The target is a Nudix hydrolase domain-containing protein from Paracoccaceae, and the binder is a minibinder of 90 residues.

Target sequence: MSYEGKANIPAQKKGKAVTTGAVGAEAGDRPPRTQYGALCWRRRRGGSEIEVLLVSSRETGRWIIPKGWPIKGLGPSETARQEAYEEAGVNGKVSDACAGIYSYTKLLGPQRSNGVPCVVAVYPIRVSKLLDDFPEREERRRRWFSPKKAAQKVDEPELRALLREFPEVLGKKGEKSGGPKKAS

Starting design, the first working design: MSRRRRRRLRYIRFGVIARRGGRYVKKLYRAEVPEAFLEKLRRNPLEIFERFSERSDVVAVPGFLASDAASEDFEDAPEEFLEVLREVLA

Every structure, contact and outcome described here was computed by structure prediction; none was measured in a laboratory.

The first step combined two substitutions in the binder's strands, Ile17 to Val and Leu28 to Val. Ile17, on the first strand, only skimmed the target's Ser103, Pro117 and Val119, while Leu28, on the second, lay against the target's Pro157. The pair came out far behind in the prediction, and the working design stayed as it was. The model found no dependable placement for the variant, so there were no new contacts to read. Both valines are smaller than the residues they replaced, and lost apolar surface may have contributed.

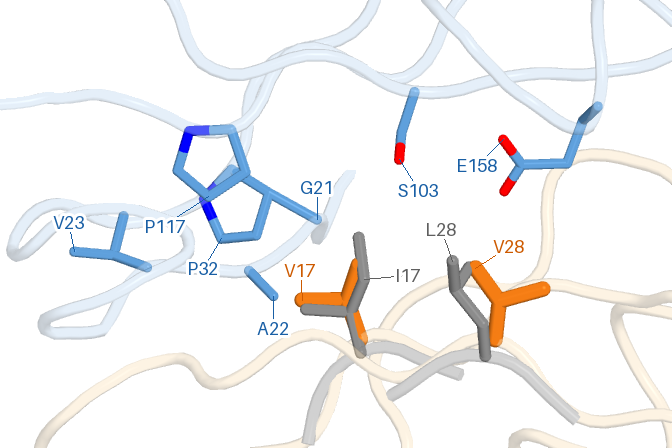
Ile17 to Val and Leu28 to Val, with the old side chains gray, the new ones orange and target residues including Pro32, Ser103, Pro117 and Glu158 blue; the variant is laid onto the earlier pose. Here and below, any dashes link polar atoms that lie close in one sampled model; some don't hold up in repeat predictions, and the text doesn't count them.

The second step made four substitutions: Arg13 to Met, Ile17 to Thr, Tyr24 to Ile and Glu50 to Val. Tyr24, on the second strand, rested on the target's Arg30, Pro31 and Pro32. The others had only glancing contacts: Arg13 with the target's Ala161, Ile17 with Ser103, Pro117 and Val119, and Glu50 with Val18. This variant was predicted to destabilize the complex severely, and nothing was carried forward. Again no trustworthy arrangement emerged. One plausible factor is that isoleucine lacks the aromatic ring that tyrosine had offered to the arginine and prolines, but four changes together cannot be separated.

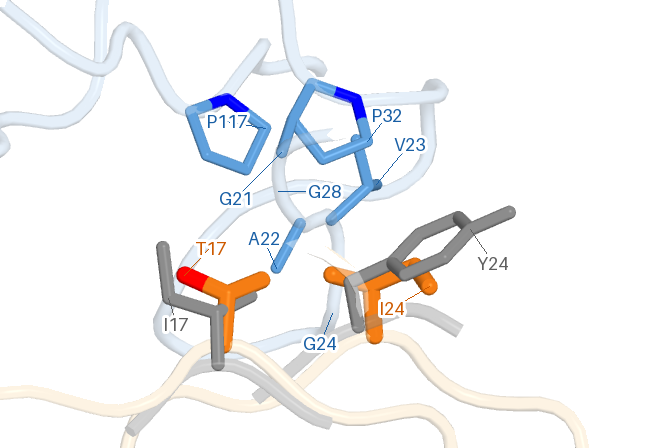
Tyr24 to Ile and Ile17 to Thr, laid onto the earlier pose, near the target's Gly28, Pro32 and Pro117.

Next came Lys26 to Val, Leu46 to Ile and Glu50 to Lys. Lys26, on the second strand, formed a salt bridge with the target's Glu158 and hydrogen bonds to both the side chain and the backbone of Ser103. Leu46, on the second helix, grazed Ile101, Ala121 and Tyr123 of the target, and Glu50, on the same helix, grazed Val18. The variant fell far behind in the prediction, so the working design did not change. Its position on the target was too uncertain to interpret. Valine carries no charge and cannot replace the salt bridge to Glu158, which probably hurt, although the two helix changes may also have mattered.

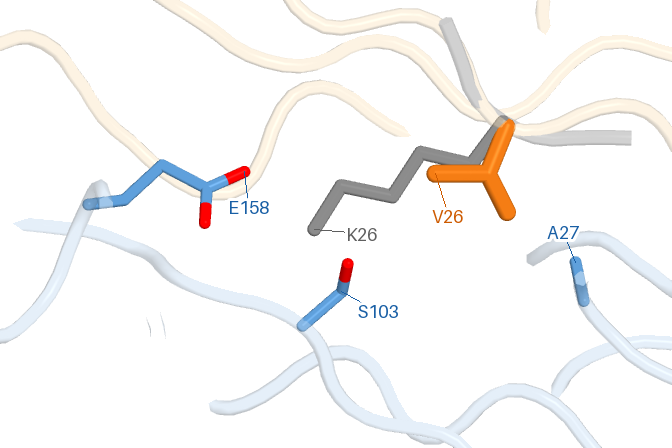
Lys26 to Val, laid onto the earlier pose, beside the target's Ala27, Ser103 and Glu158.

The fourth step joined Lys26 to Ala, Pro45 to Asn, Ala60 to Glu and Leu65 to Arg. Lys26 still held the target's Glu158 and Ser103. Pro45, on the second helix, sat against Cys98; Ala60, on the third strand, brushed Val119; and Leu65, on the fourth strand, lay on Leu162. The set was predicted to be strongly destabilizing and was dropped. With no reliable pose, the individual effects stayed hidden. Alanine, like valine before it, removes the positive charge facing Glu158, a likely but unproven part of the loss.

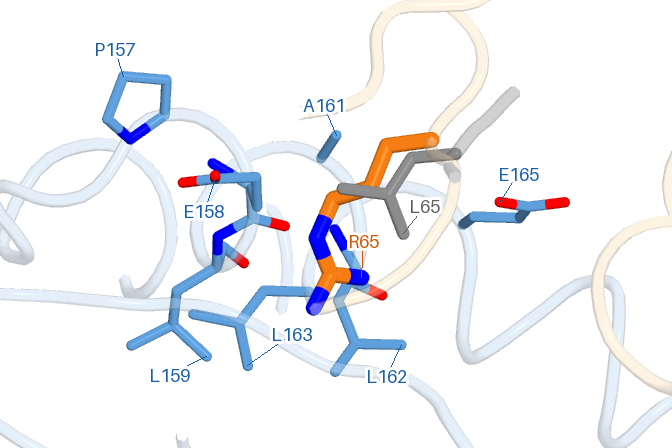
Leu65 to Arg, laid onto the earlier pose, among the target's Glu158, Ala161, Leu162 and Glu165.

Two substitutions followed, Leu46 to Pro and Ser56 to Ala. Leu46 touched the target's Ile101, Ala121 and Tyr123 lightly from within the second helix; Ser56, in the loop after it, had no lasting contact with the target. The prediction put this variant far behind, and the working design was kept. No settled placement was found. Proline fits poorly inside a helix, so the helix itself may have suffered, though the contacts cannot confirm this.

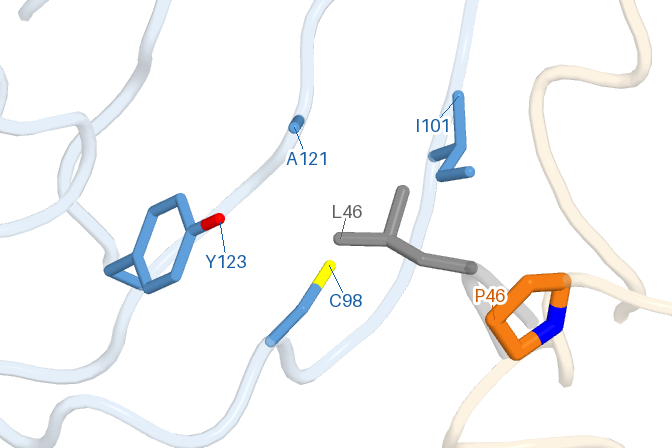
Leu46 to Pro, laid onto the earlier pose, near the target's Cys98, Ile101, Ala121 and Tyr123.

The sixth step changed Val33 to Ile, Phe49 to Val and Glu75 to Ala. Val33, on the second strand, and Glu75, on the fifth, had no steady contact with the target, whereas Phe49, on the second helix, packed against Ile101. Together they came out ahead in the prediction, and all three became part of the working design. The binder shifted on the target. Ile33 now met the target's Ile9, Ala75 lay by Ala22, and Val49 merely skimmed Ile101. Elsewhere, Ile17 settled on Pro117 and Pro62 on Ile101. The larger apolar side chain at position 33 may have helped by reaching Ile9, but no single change can claim the gain.

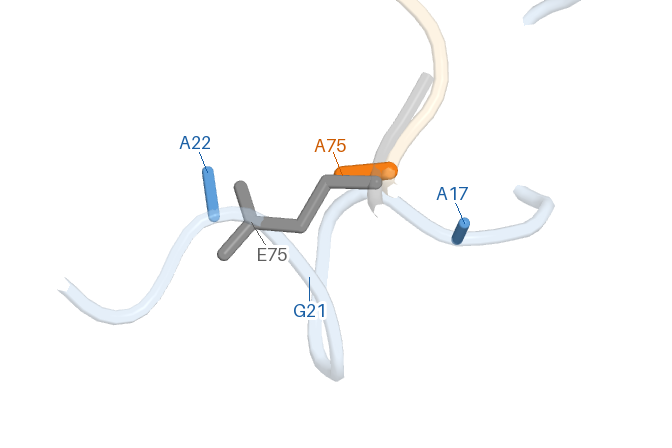
Glu75 to Ala, with the old binder laid onto the new pose, near the target's Ala17, Gly21 and Ala22.

From there, the substitutions were Lys27 to Thr, Pro45 to Ala, Pro62 to Ser and Leu65 to Arg. Lys27, on the second strand, skimmed the target's Val23 and Gly24. Pro45 packed on Cys98 and Ile101, Pro62, on the third strand, covered Ile101, and Leu65 brushed Glu165. This variant was predicted to stabilize the complex by a large margin, and all four substitutions were carried forward. Arg65 formed a salt bridge with the target's Glu165 and lay along Ala161. Ser62 hydrogen-bonded to Glu158 and rested on Tyr102 and Ser103. Ala45 kept Cys98, while Thr27 had no steady contact. The binder also moved: Tyr24's side chain gained a hydrogen bond to the backbone of Arg30, while Lys26 lost its bond to the backbone of Ser103. A likely contributor is the new positive charge opposite Glu165, though the same arginine had failed in other company.

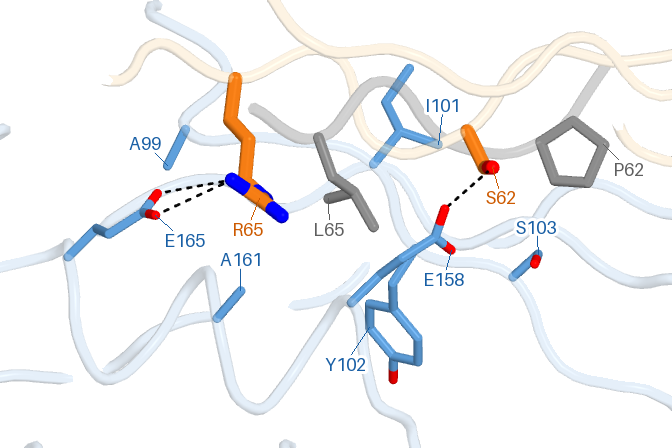
Pro62 to Ser and Leu65 to Arg beside the target's Tyr102, Ser103, Glu158, Ala161 and Glu165.

The eighth step made the substitutions Glu35 to Gln, Arg65 to Asn and Glu72 to Phe. Arg65 held its salt bridge with the target's Glu165 and its place on Ala161; Glu35, on the second helix, and Glu72, in a loop, had no steady target contact. The result was far behind in the prediction, and the working design stood. The binder took a different pose, in which Asn65 still touched Ala161 but the salt bridge was gone. Gln35 and Phe72 made no steady contacts. Asparagine is shorter than arginine and uncharged, which plausibly explains part of the loss.

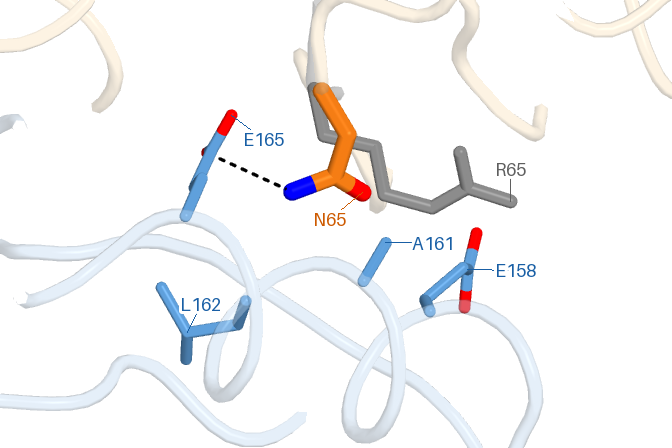
Arg65 to Asn, with the old binder laid onto the new pose, near the target's Glu158, Ala161, Leu162 and Glu165.

The following step brought in Arg20 to Ile, Gly22 to Asp, Tyr29 to His and Ala66 to Ser. Arg20, on the first strand, grazed the target's Tyr3, and Gly22, in the next loop, touched nothing lasting. Tyr29, on the second strand, packed on Ile9, and Ala66, on the fourth, skimmed Glu165. The group was predicted to destabilize the complex severely and was not kept. Ile20 lost contact, Asp22 came near Asp29, and His29 dropped Ile9 for a light touch on Ala22. Ser66 gained a hydrogen bond from its backbone to Glu165, but Tyr24's side chain lost its bond to the backbone of Arg30. Histidine is smaller and more polar than tyrosine, which may be why it covered Ile9 less well.

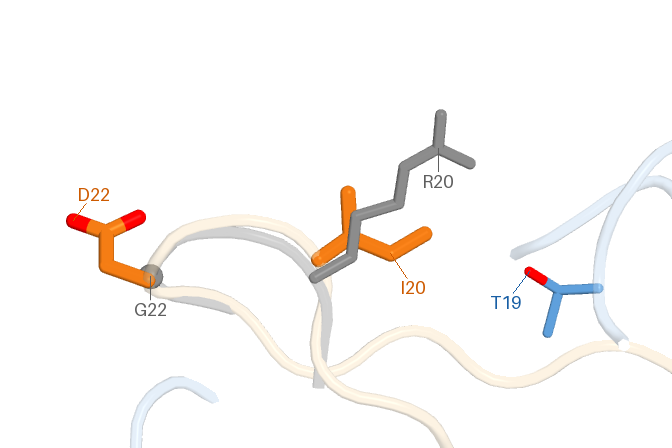
Arg20 to Ile and Gly22 to Asp, with the old binder laid onto the new pose, near the target's Thr19.

The tenth step tested Tyr24 to Val, Val25 to Ala and Arg43 to Thr. Tyr24 packed on the target's Pro32 and Pro117 and reached the backbone of Arg30 with its side chain. Its neighbor Val25 grazed Thr19 and Thr20, and Arg43, on the second helix, lay on Ala97. The variant came out behind, plainly though not drastically, and was set aside. Val24 packed on Gly28 instead, Ala25 only brushed Val23, and Thr43 made light contact around Ala97. Valine has neither the ring nor the hydroxyl group of tyrosine, so it could not preserve both kinds of contact; this probably contributed.

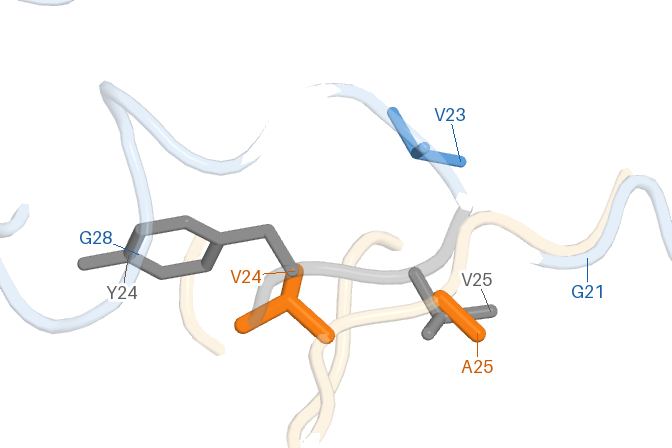
Tyr24 to Val and Val25 to Ala, with the old binder laid onto the new pose, near the target's Gly21, Val23 and Gly28.

Then came Glu35 to Asp and Val61 to Asn. Glu35 had no steady target contact, and Val61, on the third strand, skimmed Ile101 and Val119. The pair fell far behind in the prediction, leaving the working design unchanged. Asn61 touched the same two target residues, and Asp35 touched none, yet the binder as a whole adopted a different pose. The local contacts do not account for so large a loss. A polar asparagine beside apolar isoleucine and valine is one possible cause.

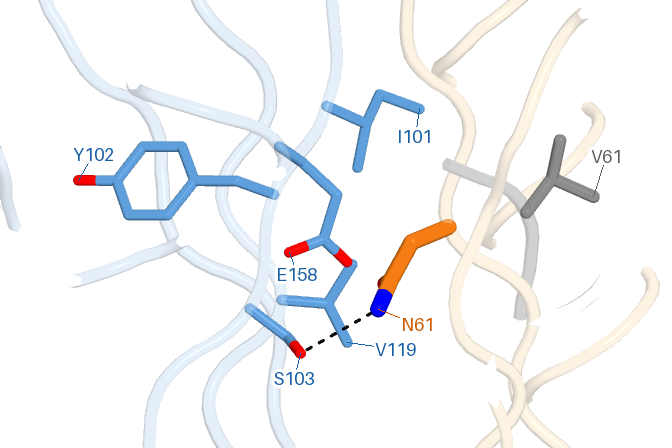
Val61 to Asn near the target's Ile101, Tyr102, Ser103, Val119 and Glu158.

The twelfth step paired Glu32 to Leu, on the second strand, with Glu54 to Arg, on the second helix. Neither glutamate had a steady contact with the target. The pair was predicted to stabilize the complex, and both substitutions entered the working design. After a shift in pose, the backbone of Leu32 hydrogen-bonded to the target's Gln12, Pro34 packed on Pro10, and Phe37 covered Ala7 and Ile9. Arg54 still had no steady contact. Ile17, Arg19 and Lys26 gave up their packing on Pro117, Ala27 and Thr20. Because the new bond at position 32 came from the backbone, the leucine side chain does not directly explain the gain.

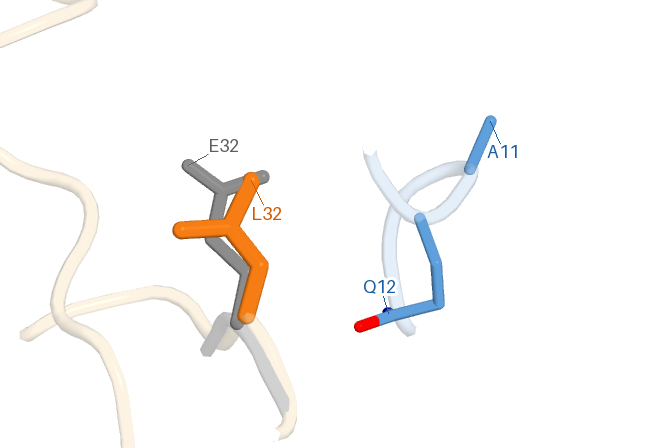
Glu32 to Leu, with the old binder laid onto the new pose, near the target's Ala11 and Gln12.

Three substitutions came next: Ala31 to His, Ser62 to His and Arg65 to Gln. Ala31, on the second strand, grazed the target's Gln12. Ser62 packed on Tyr102 and hydrogen-bonded to Glu158, and Arg65 held its salt bridge with Glu165. The variant came out far behind and was discarded. His62 kept a hydrogen bond to Glu158 and spread over Ile101, Ser103 and Val119, but Lys26 lost its salt bridge with Glu158. Gln65 lay on Glu158 and Ala161 without a salt bridge, and His31 had no lasting contact. Glutamine's lack of charge probably cost something at position 65, and the bulkier histidine may also have disturbed its surroundings.

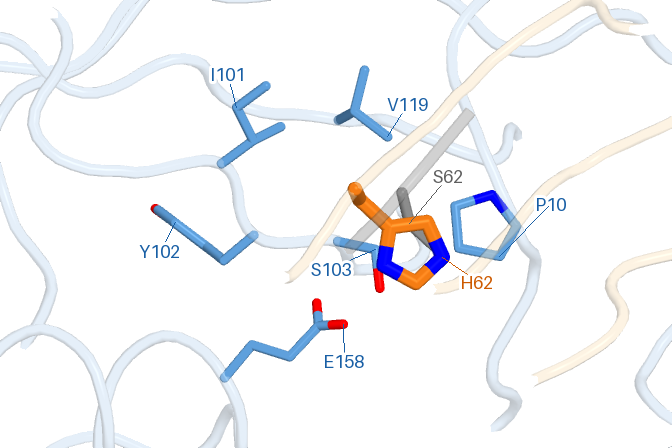
Ser62 to His among the target's Pro10, Ile101, Tyr102, Ser103, Val119 and Glu158.

The next trio was Phe37 to Leu, Asp68 to Pro and Asp76 to Asn. Phe37, on the second helix, packed on the target's Ala7 and Ile9. Asp68, in a loop, had no steady contact, while Asp76, on the fifth strand, lay against Lys14 and hydrogen-bonded through its side chain to the backbone of Gly15. The prediction was about level with the working design, which was retained. Leu37 touched Ala7 and Ile9 more lightly, and Asn76 packed on Gly15 and bonded to the backbone of Lys16. Asparagine is still polar, which may be why it found a substitute bond.

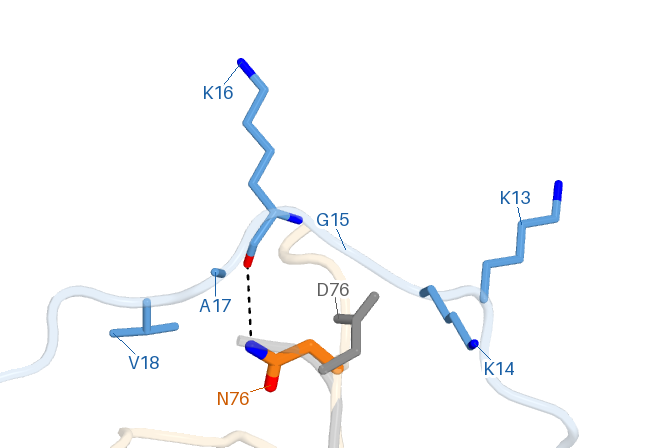
Asp76 to Asn near the target's Lys13, Lys14, Gly15, Lys16, Ala17 and Val18.

The fifteenth step combined Leu28 to Pro with Asp76 to Asn. In the working design Leu28 packed on the target's Thr20, while Asp76 kept its contacts with Lys14 and Gly15. This variant, too, was predicted to be roughly equal, and neither substitution was carried forward. Pro28 still covered Thr20. Asn76 had only light contact with Gly15, Lys16 and Ala17, and no hydrogen bond. Ser62 gained packing on Ile101, but Gly63 lost a backbone hydrogen bond to Glu158. Leucine and proline are both apolar, which may be enough for the modest contact at position 28.

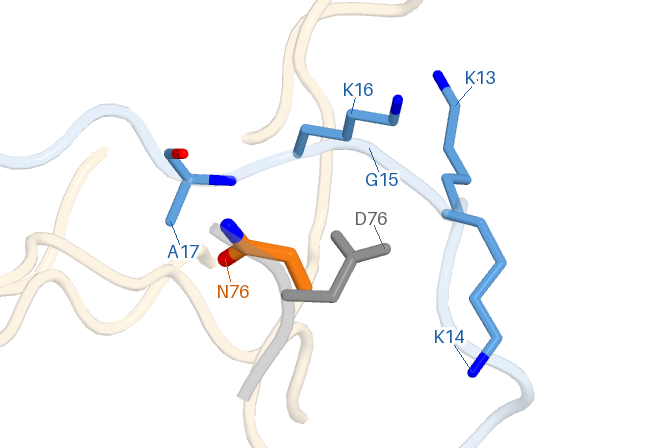
Asp76 to Asn near the target's Lys13, Lys14, Gly15, Lys16 and Ala17.

Four leucines were then replaced: Leu46 to Phe, Leu82 to Arg, Leu85 to Val and Leu89 to Ala. Leu46 packed on the target's Pro76. On the third helix, Leu82 covered Gln12, Leu85 covered Ile9, and Leu89 skimmed Ala7 and Ile9. The variant was predicted to be strongly destabilizing, so the leucines stayed. In a different pose, Phe46 only brushed Ile101, and the three substituted positions on the third helix lost steady contact altogether. The likeliest reason is the loss of apolar surface along that helix, though Phe46 may share the blame.

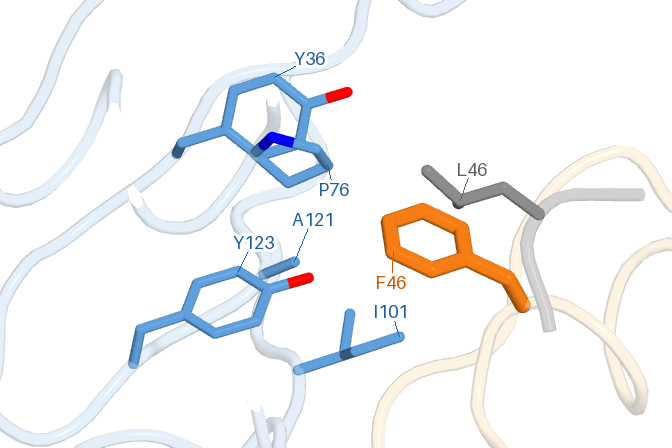
Leu46 to Phe near the target's Tyr36, Pro76, Ile101, Ala121 and Tyr123.

The step after that introduced Ile17 to Val, Ala31 to Gly, Glu72 to Gln and Asp76 to Leu. Ile17 now packed on the target's Pro32, Ala31 grazed Gln12, and Glu72 grazed Val18. Asp76 lay on Lys14 and bonded to the backbone of Gly15. The set fell far behind in the prediction, and the working design remained. No reliable placement was available for comparison. Leucine has neither the charge nor the hydrogen-bonding ability of aspartate, a probable handicap beside Lys14, but the other three changes cloud the picture.

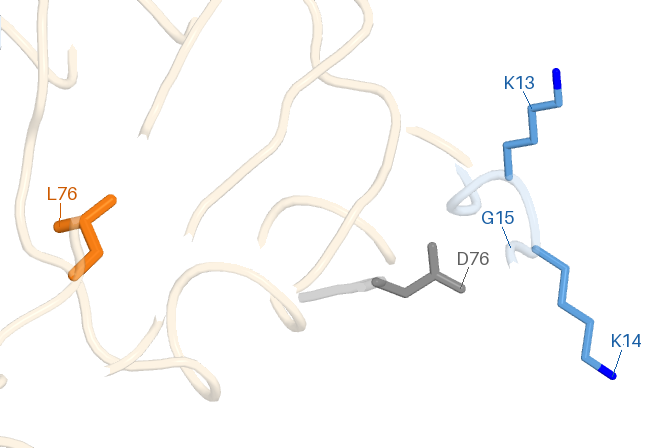
Asp76 to Leu, laid onto the earlier pose, near the target's Lys13, Lys14 and Gly15.

The eighteenth step changed Ile33 to Val, Leu46 to Phe and Ala66 to Leu. Ile33 skimmed the target's Ile9 and Pro10, Leu46 packed on Pro76, and Ala66 brushed Glu165. The outcome was far behind, and none of the three was adopted. Val33 lost its steady contact, Phe46 packed on Tyr36 instead of Pro76, and Leu66 still only brushed Glu165. Arg42 also lost its packing on Cys98, and Gly63 its backbone hydrogen bond to Glu158. Phenylalanine is bulkier than leucine and may not suit the space near Pro76.

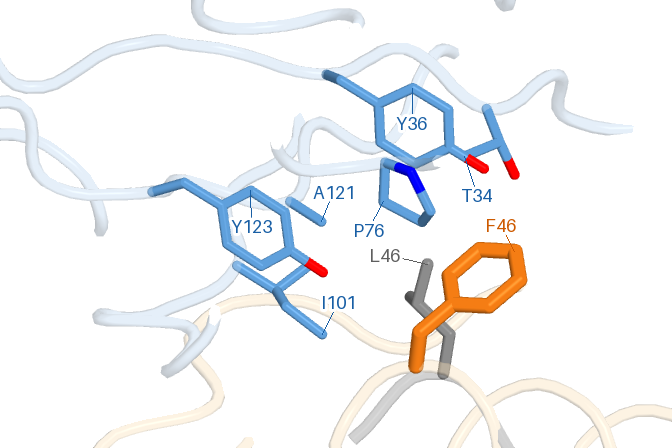
Leu46 to Phe near the target's Thr34, Tyr36, Pro76, Ile101, Ala121 and Tyr123.

The best design overall was therefore the one reached with Leu32 and Arg54, which also carried Ile33, Val49, Ala75, Thr27, Ala45, Ser62 and Arg65. It came out far ahead of the starting design in the prediction.

Final design: MSRRRRRRLRYIRFGVIARRGGRYVKTLYRALIPEAFLEKLRRNALEIVERFSRRSDVVAVSGFRASDAASEDFADAPEEFLEVLREVLA

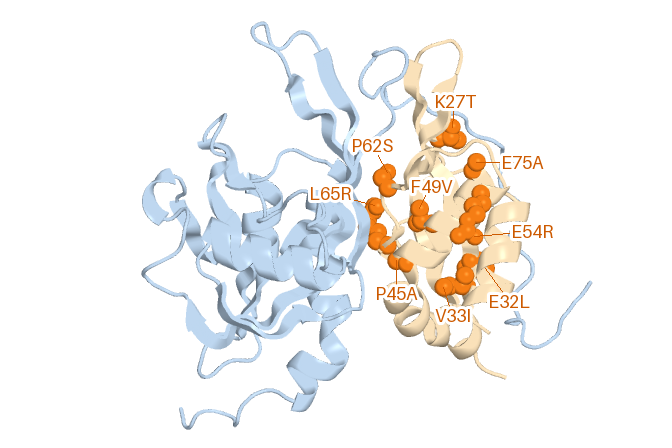
The whole final complex, with the target pale blue, the binder pale orange and the side chains that differ from the start shown as orange spheres.

The predictions favor a binder that matches charge to the target's acidic residues and apolar surface to its greasy ones. Position 26 calls for a positive side chain: Lys26 pairs with the target's Glu158, and both uncharged replacements fell far behind, though always in company. Position 65 favors arginine opposite Glu165 in the final setting, where asparagine and glutamine were both part of losing sets. Position 62 suits a small polar residue such as serine, which bonds to Glu158.

At position 24, tyrosine combines packing on Arg30, Pro31 and Pro32 with a hydrogen bond to the backbone of Arg30; isoleucine and valine both appeared in losing variants. Isoleucine seems preferable at 17 and 33, and leucine at 46, 82 and 85, where the apolar contacts include the target's Pro32, Pro76 and Ile9. Some positions are more forgiving: leucine at 37, proline at 28 and asparagine at 76 appeared in variants predicted to be about equal to the working design.

What to avoid, on this evidence, is removing the positive charge at 26 or 65, placing proline or phenylalanine at 46, trimming the leucines of the third helix, or putting leucine at 76. Most of these warnings come from combined substitutions, so they are best treated as strong suspicions to be tested one change at a time.